Interviewer: The target is the protein GrpE from Thermotoga petrophila: MSEKDKKELTQECEELKEKYKELEEYAKRLKAEYENYREEVAREKRELIKNANEYLILKLIPVLDDFERALNQGEKRDAFYEGVKMIYKKLLNVLEKEGLTKIHVGEKFDPFEHEAVERVETEDVEEYTVLEVVESGYKFHGKVLKPAKVKVAVKPRKKEAEKVEKPSDEKE

The starting minibinder is: MSMKPRPGESDEEHERRYRAFEAEVREHARRRKKNGEDAEAAKREYAEASIDFLEAVQRRRRQ

Backbone model:
């Protein structure tokens, strides 16, 4: 084998080493991209499974409202009432394990989770105090599906009372 | 954001605008929990808007 042939083989070997290194770096980047993609897909799948029952639960909320209405209208606390109440609590527990939670209603109106459906002008309590829960609210994995419907205290209206024309009211 | 009725706005348009506002409020709440932001000023503004809408609805019922 000539000295020229040895030199040519050495150059080809170095070129192949460089190409191999380039391919290896490309493969590492592609593998990292693939692993990132796999993690993203797995996360999306878990979110889909976690949230799959959202629509069904949304359609069940009126049924829960009907249970509450029926139990609140019942005046007899007999064995039938207690049986229906137990069935309702069992249903609620099943839904809670799937991610349903009743919305907590504290002393203050929370516009993120509550809907004001009635207002009472009063100075007896601080403004935006919740006076009554009219309908239960529900969350699914932290997402509000139905806000709690509440009655809220507001400060008495001062500006509009003086604008109303009251010639007949002046007689008192 | 004001939820008082706009001039020429129908009751249906006003309610639609309020429902869009409610959706934004809930989206803001989700972002706040995710990012750990304080939203007390936003809650006060949103509460006022909710009461403005309710006052308009109650006024419609009397008429």
């Amino acid at each position: 084998m000539s000295e020229k042939d040895k030199k040519e083989l050495t150059q080809e070997c170095e070129e192949l080493k460089e190409k191999y290194k380039e391919l290896e770096e490309y493969a590492k980047r592609l593998k990292a991209e693939y692993e990132n993609y796999r993690e993203e897909v797995a996360r999306e799948k878990r979110e889909l499974i976690k949230n799959a029952n959202e629509y069904l639960i949304l359609k069940l909320i009126p049924v829960l409202d009907d249970f509450e209405r029926a139990l609140n209208q019942g005046e007899k606390r007999d064995a039938f009432y207690e049986g229906v109440k137990m069935i309702y609590k069992k249903l609620l527990n099943v839904l809670e394990k799937e991610g349903l939670t009743k919305i907590h209603v504290g002393e203050k109106f929370d516009p993120f989770e509550h809907e004001a459906v009635e207002r009472v002008e009063t100075e007896d309590v601080e403004e935006y105090t919740v006076l009554e829960v009219v309908e239960s609210g529900y969350k699914f994995h932290g997402k509000v599906l139905k806000p709690a419907k509440v009655k809220v205290a507001v400060k008495p209206r001062k500006k509009e009372a003086e604008k109303v024309e009251k010639p007949s009211d002046e007689k008192e | 954001m004001s939820m008082k009725p706009r001039p020429g706005e129908s009751d249906e348009e006003h309610e639609r605008r309020y429902r869009a506002f409610e959706a934004e409020v809930r989206e803001h709440a989700r972002r706040r929990k995710k990012n750990g932001e304080d939203a007390e000023a936003a809650k006060r503004e949103y509460a006022e808007a909710s009461i403005d809408f309710l006052e308009a609805v109650q006024r419609r019922r009397r008429q």

Where do they meet?

Designer: Two binder helices lie against target strands and loops, including F109, F112, R119 and Y128. Residues numbered above 100 are the target's, and all mutations are the binder's. Every structure and outcome here is a computed estimate, not a measurement.

Interviewer: Does a design with A to T at position 39, E to R at 48 and L to V at 54 gain or lose affinity?

Designer: It gains predicted affinity and becomes the running best. Loop residue T39 still touches F112, V54 still lies along A116 to R119, and R48 nears the like-charged R157. These contacts don't explain the gain.

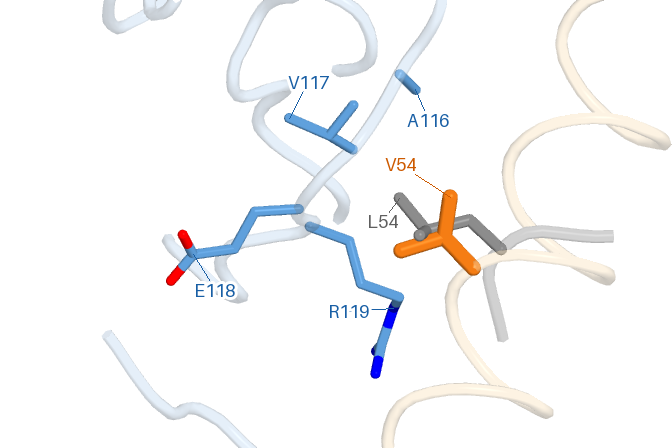
L to V at 54 beside A116 to R119, with the old side chain gray, the new orange and target residues blue. Only one of the repeated predictions is pictured each time, with dashes for its possible hydrogen bonds; a bond that most other predictions lack is treated as absent in the text.

Interviewer: Do R to N at 19, A to M at 47 and V to D at 54 enhance binding?

Designer: No, predicted binding falls sharply, with no reliable pose. In the second helix, A47 rested against F109, P111 and Y128, where methionine may not fit. Aspartate at 54 may repel E118.

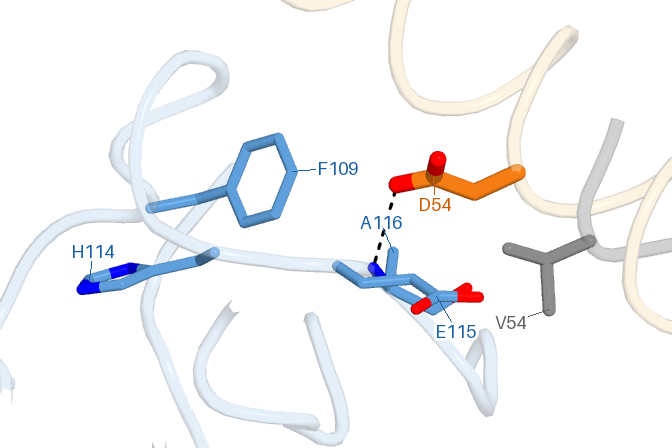
V to D at 54, old binder overlaid on the new pose, with target F109 and H114 to A116.

Interviewer: Do R to H at 19 and V to Y at 54 strengthen or weaken the grip?

Designer: They greatly weaken the modelled grip, leaving placement uncertain. Binder R19 had no steady contact, so I suspect tyrosine is too bulky against the target strand.

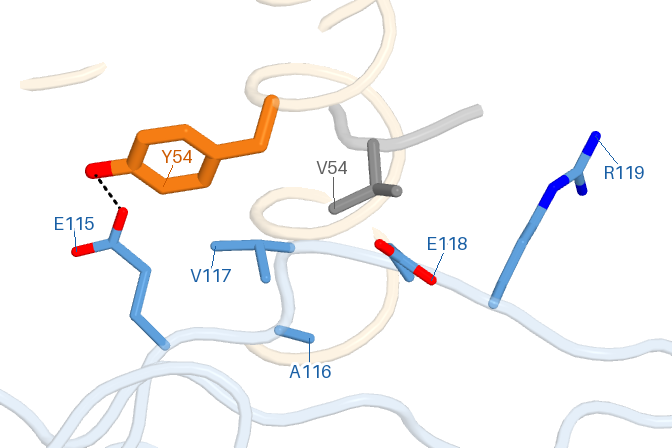
V to Y at 54, with target E115 to R119.

Interviewer: Would R to L at 26 and A to W at 29 be an improvement?

Designer: No, a large predicted setback, without a dependable pose. In the first helix, R26 only grazed V144 and P147, while A29 sat against F112, which tryptophan may crowd.

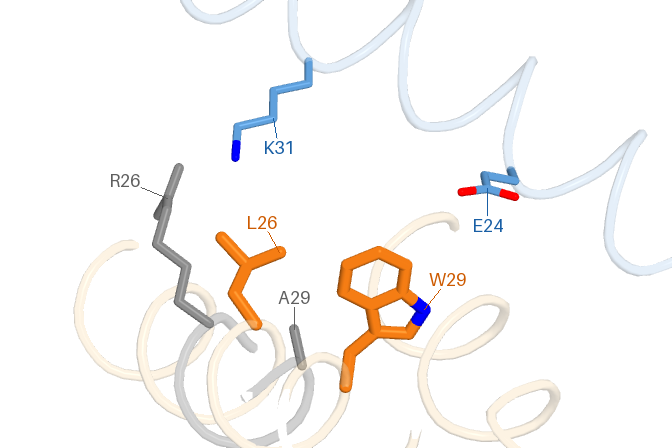
R to L at 26 and A to W at 29, old binder overlaid on the new pose, with target E24 and K31.

Interviewer: Would R to F at 26 and R to A at 32 be preferred?

Designer: Yes, this design is predicted to bind far better and becomes the running best. F26 nestles against F112, V144 and P147, a plausible home for a nonpolar ring, while position 32 lets go of F112. Either mutation could be responsible.

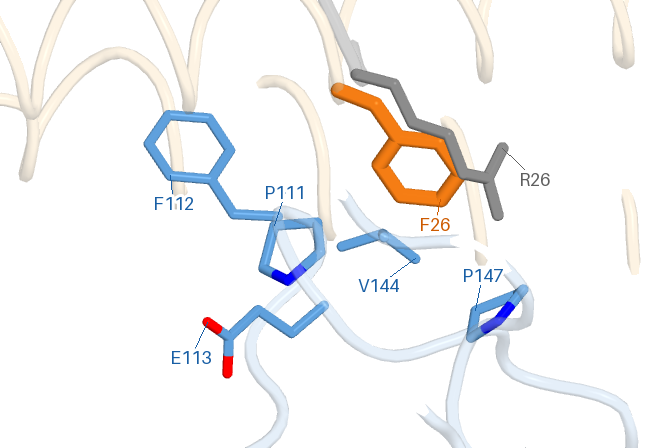
R to F at 26, with target F112, V144 and P147.

Interviewer: Is I to M at 51 with Q to E at 58 better, worse or the same?

Designer: About the same in the prediction, so neither is kept. M51 trades R119 for F109 and A116, and E58 adds a salt bridge to R119, without net benefit.

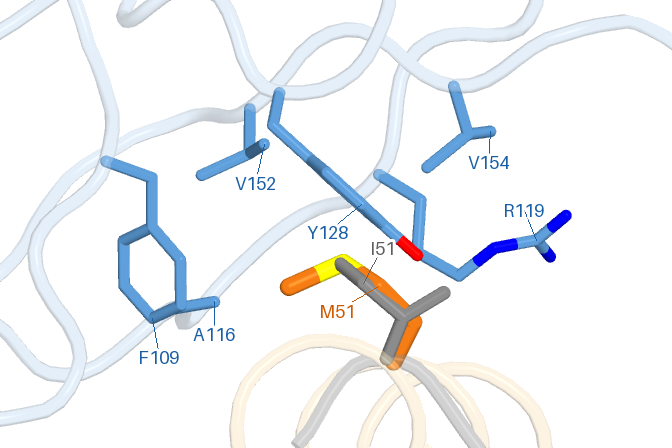
I to M at 51, with target F109, A116 and Y128.

Interviewer: Do K to V at 43, I to Q at 51 and V to Y at 54 raise affinity?

Designer: Predicted affinity drops steeply, and the pose is unresolved. Valine cannot keep K43's salt bridge to D110, glutamine brings polarity where I51 met V152 and V154, and tyrosine may again crowd the strand.

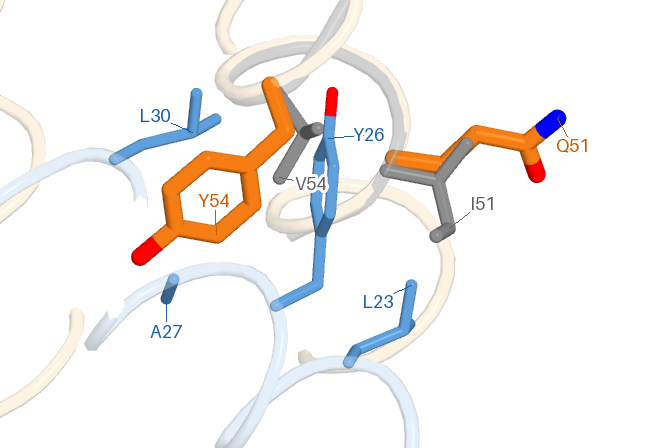
V to Y at 54 and I to Q at 51, old binder overlaid on the new pose, with target L23, Y26 and L30.

Interviewer: Is binding enhanced by E to M at 22, F to I at 26 and R to Q at 48?

Designer: No, expected binding is about level, and the running best stays. M22 removes a like charge beside E115 and Q48 hydrogen-bonds to Y128, but I26 reaches only V144. Gains and losses may cancel.

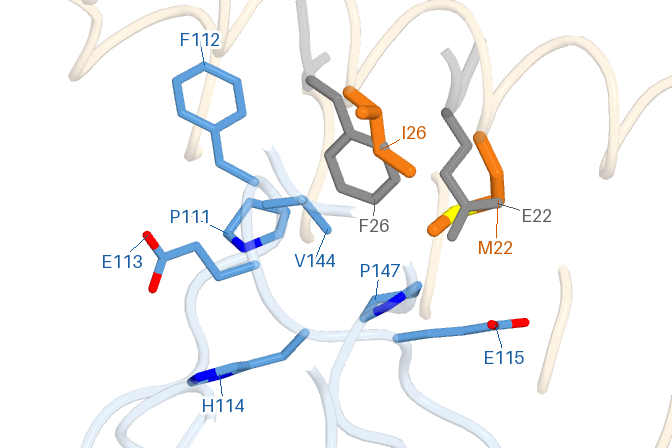
F to I at 26 and E to M at 22, with target E115 and V144.

Interviewer: How do A to W at 29 and Y to I at 46 affect the grip?

Designer: The predicted grip is much weaker, with no trustworthy pose. Binder A29 and Y46 both touched F112. Tryptophan may obstruct it, while isoleucine lacks tyrosine's broad ring.

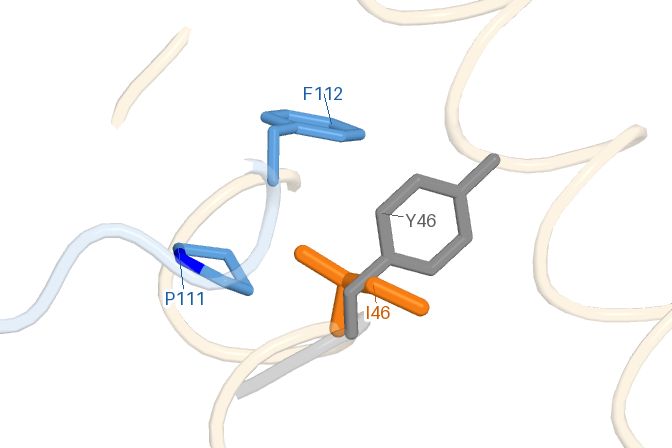
Y to I at 46, with target P111 and F112.

Interviewer: Would swapping in R to Y at 30 and A to L at 47 help?

Designer: No, it's a major computed setback. Y30 rests on G142 and K143, and L47 still meets F109 and Y128, but binder K43 loses its salt bridge and I51 loses R119. Leucine may wedge the helix away.

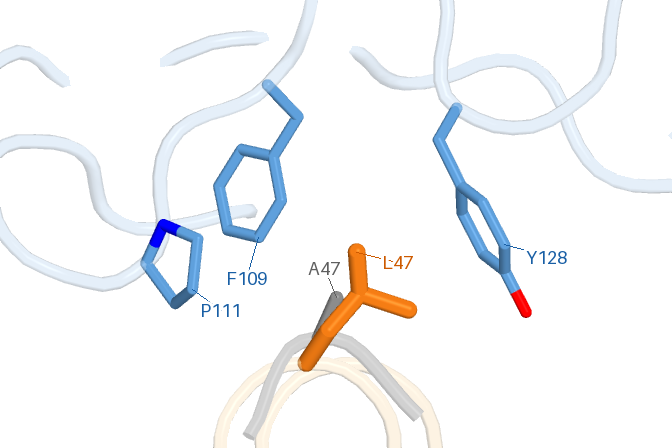
A to L at 47, with target F109, P111 and Y128.

Interviewer: Is a design with R to E at 30, A to Y at 47 and S to V at 50 preferable?

Designer: No, the running best is expected to bind far better, and this pose is uncertain. The binder's small A47 and S50 both lay against F109, so added bulk may prevent a close approach.

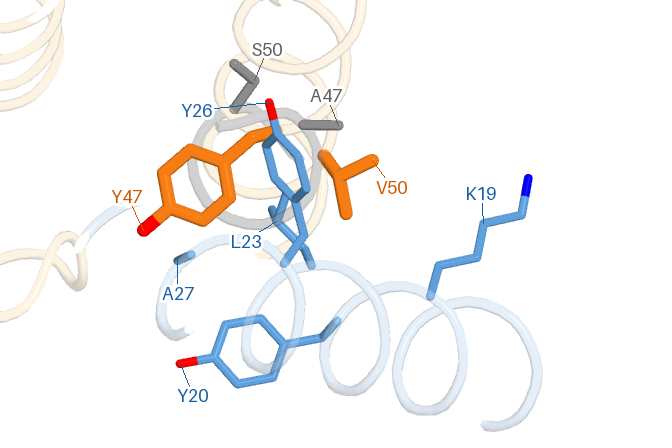
A to Y at 47 and S to V at 50, old binder overlaid on the new pose, with target Y20, L23 and Y26.

Interviewer: How do R to E at 16, F to R at 26 and R to E at 31 compare?

Designer: About the same by prediction, and they aren't kept. Positions 16 and 31 have no steady target contact, and R26 retains only P147. That cautions against crediting phenylalanine alone for the earlier gain.

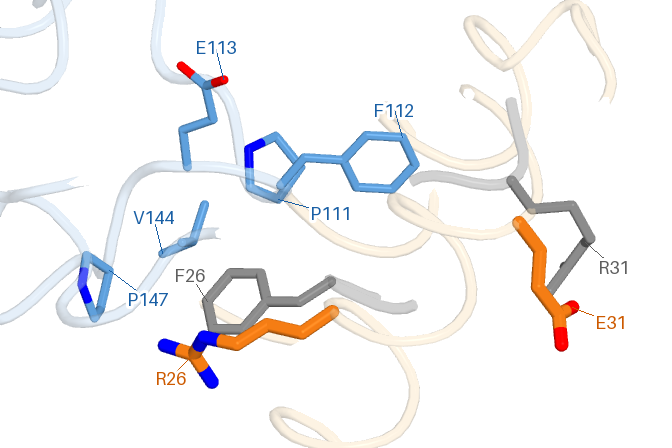
F to R at 26 and R to E at 31, with target F112, V144 and P147.

Interviewer: Is affinity gained with Y to V at 46, E to V at 55 and Q to R at 58?

Designer: Much predicted affinity is lost, and no pose is convincing. The mutations remove the ring against P111 and F112, eliminate E55's salt bridge to R157, and put positive charge where Q58 met R119. Each could hurt.

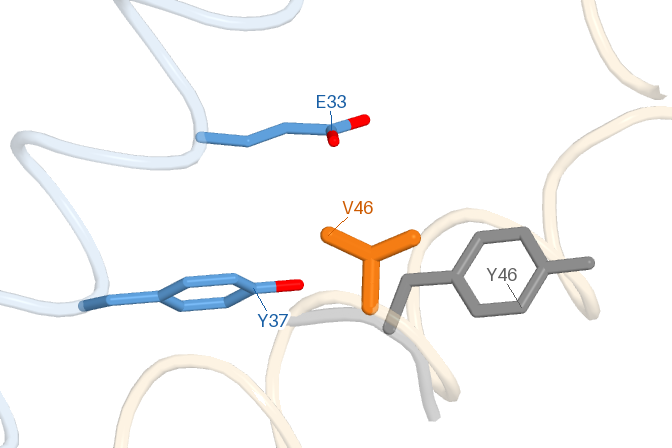
Y to V at 46, old binder overlaid on the new pose, with target E33 and Y37.

Interviewer: Do S to T at 50 and I to F at 51 enhance binding?

Designer: No, computed binding is greatly reduced, with placement unclear. I51 fitted among R119, Y128, V152 and V154, where a rigid ring may be too large.

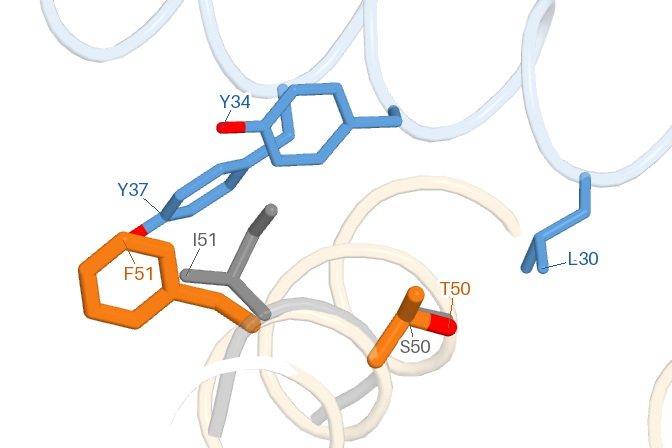
I to F at 51 and S to T at 50, old binder overlaid on the new pose, with target L30, Y34 and Y37.

Interviewer: Do H to E at 28, A to G at 29 and I to M at 51 tighten or loosen the grip?

Designer: They tighten the predicted grip, giving a new running best. E28 keeps contact with F112, G29 only brushes it, and binder V25 gains P111. M51 reaches F109 and A116, as it did earlier without net benefit, so the first helix may be settling more favorably.

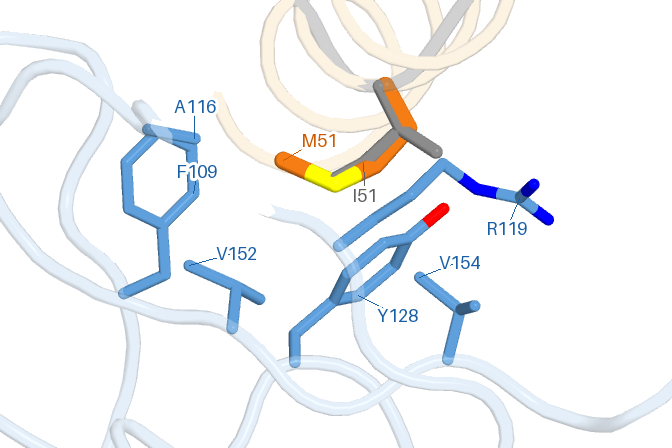
I to M at 51, with target F109, A116, Y128, V152 and V154.

Interviewer: Would E to Q at 22 and K to R at 43 improve on that?

Designer: No, it's a lateral move in the prediction, and isn't kept. Q22 hydrogen-bonds to E115 and R43 forms a salt bridge with D110, but binder R30 loses its hydrogen bond to the H141 backbone.

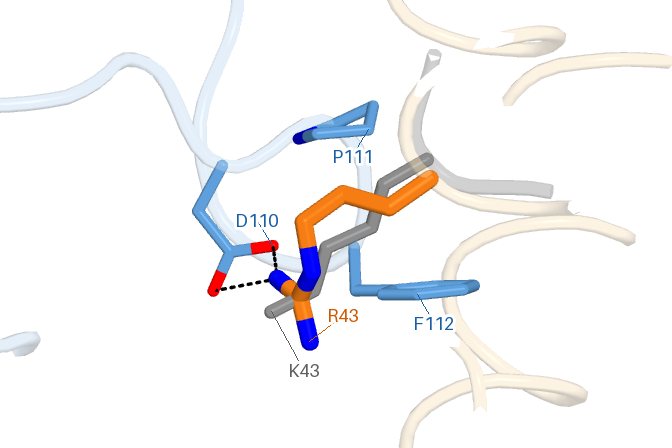
K to R at 43, with target D110, P111 and F112.

Interviewer: Would you prefer E to Q at 22, E to H at 28 and S to T at 50?

Designer: No, predicted binding is similar, so the running best stands. Q22 again bonds to E115, H28 touches F112, and T50 keeps F109. Threonine's tolerance here points toward phenylalanine at 51 as the earlier problem.

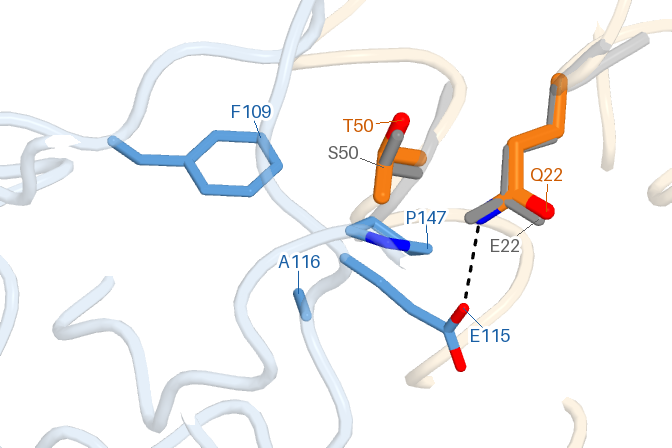
E to Q at 22 and S to T at 50, with target F109 and E115.

Interviewer: Are K to W at 33, K to R at 43 and A to I at 47 better, worse or the same?

Designer: Far worse as modelled, with no settled pose. Arginine at 43 was tolerated before, so suspicion falls on isoleucine crowding F109 and Y128, or tryptophan near K139.

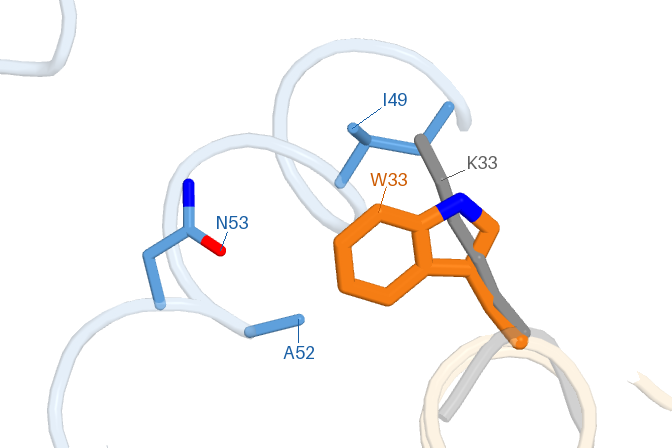
K to W at 33, old binder overlaid on the new pose, with target I49, A52 and N53.

Interviewer: Does G to T at 29 with R to V at 48 gain or lose affinity?

Designer: It loses heavily in predicted affinity, and its pose is doubtful. R48 only skimmed Y128, so a branched side chain crowding F112 from position 29 seems the likelier cause.

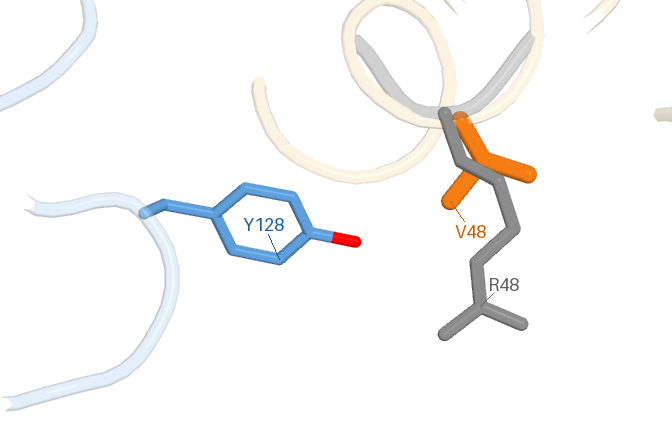
R to V at 48, old binder overlaid on the new pose, with target Y128.

Interviewer: Which design is best overall?

Designer: The one carrying F26, E28, G29, A32, T39, R48, M51 and V54. It has a confidently modelled interface and is predicted to bind far better than the start: MSMKPRPGESDEEHERRYRAFEAEVFEEGRRAKKNGEDTEAAKREYARASMDFVEAVQRRRRQ

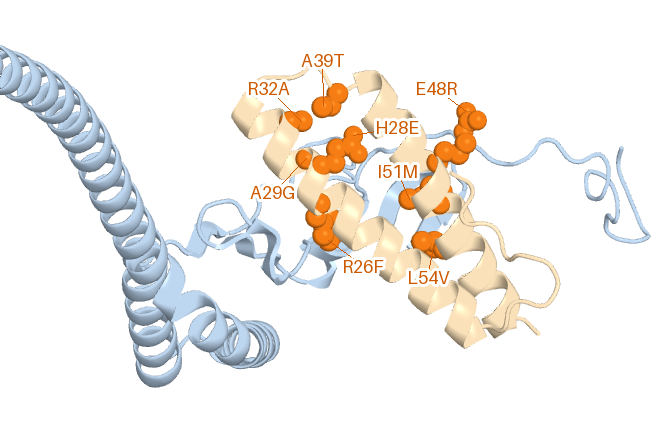
The final complex, with the target pale blue, the binder pale orange and side chains that differ from the start as orange spheres.

Interviewer: What does this target want from a binder?

Designer: The predictions favor surrounding target F112 with binder V25, F26 and an aromatic Y46, though position 26 tolerates alternatives. They favor glycine or alanine at 29, alanine at 47, serine or threonine at 50, methionine or isoleucine at 51, and a compact nonpolar residue at 54. Binder E55 complements R119 and R157, but extra polar contacts bring no clear gain.

Because the mutations come in groups, these preferences are inferences. They argue against bulk at 29 or 47, smaller branched residues at 46, glutamine or phenylalanine at 51, and aspartate or tyrosine at 54.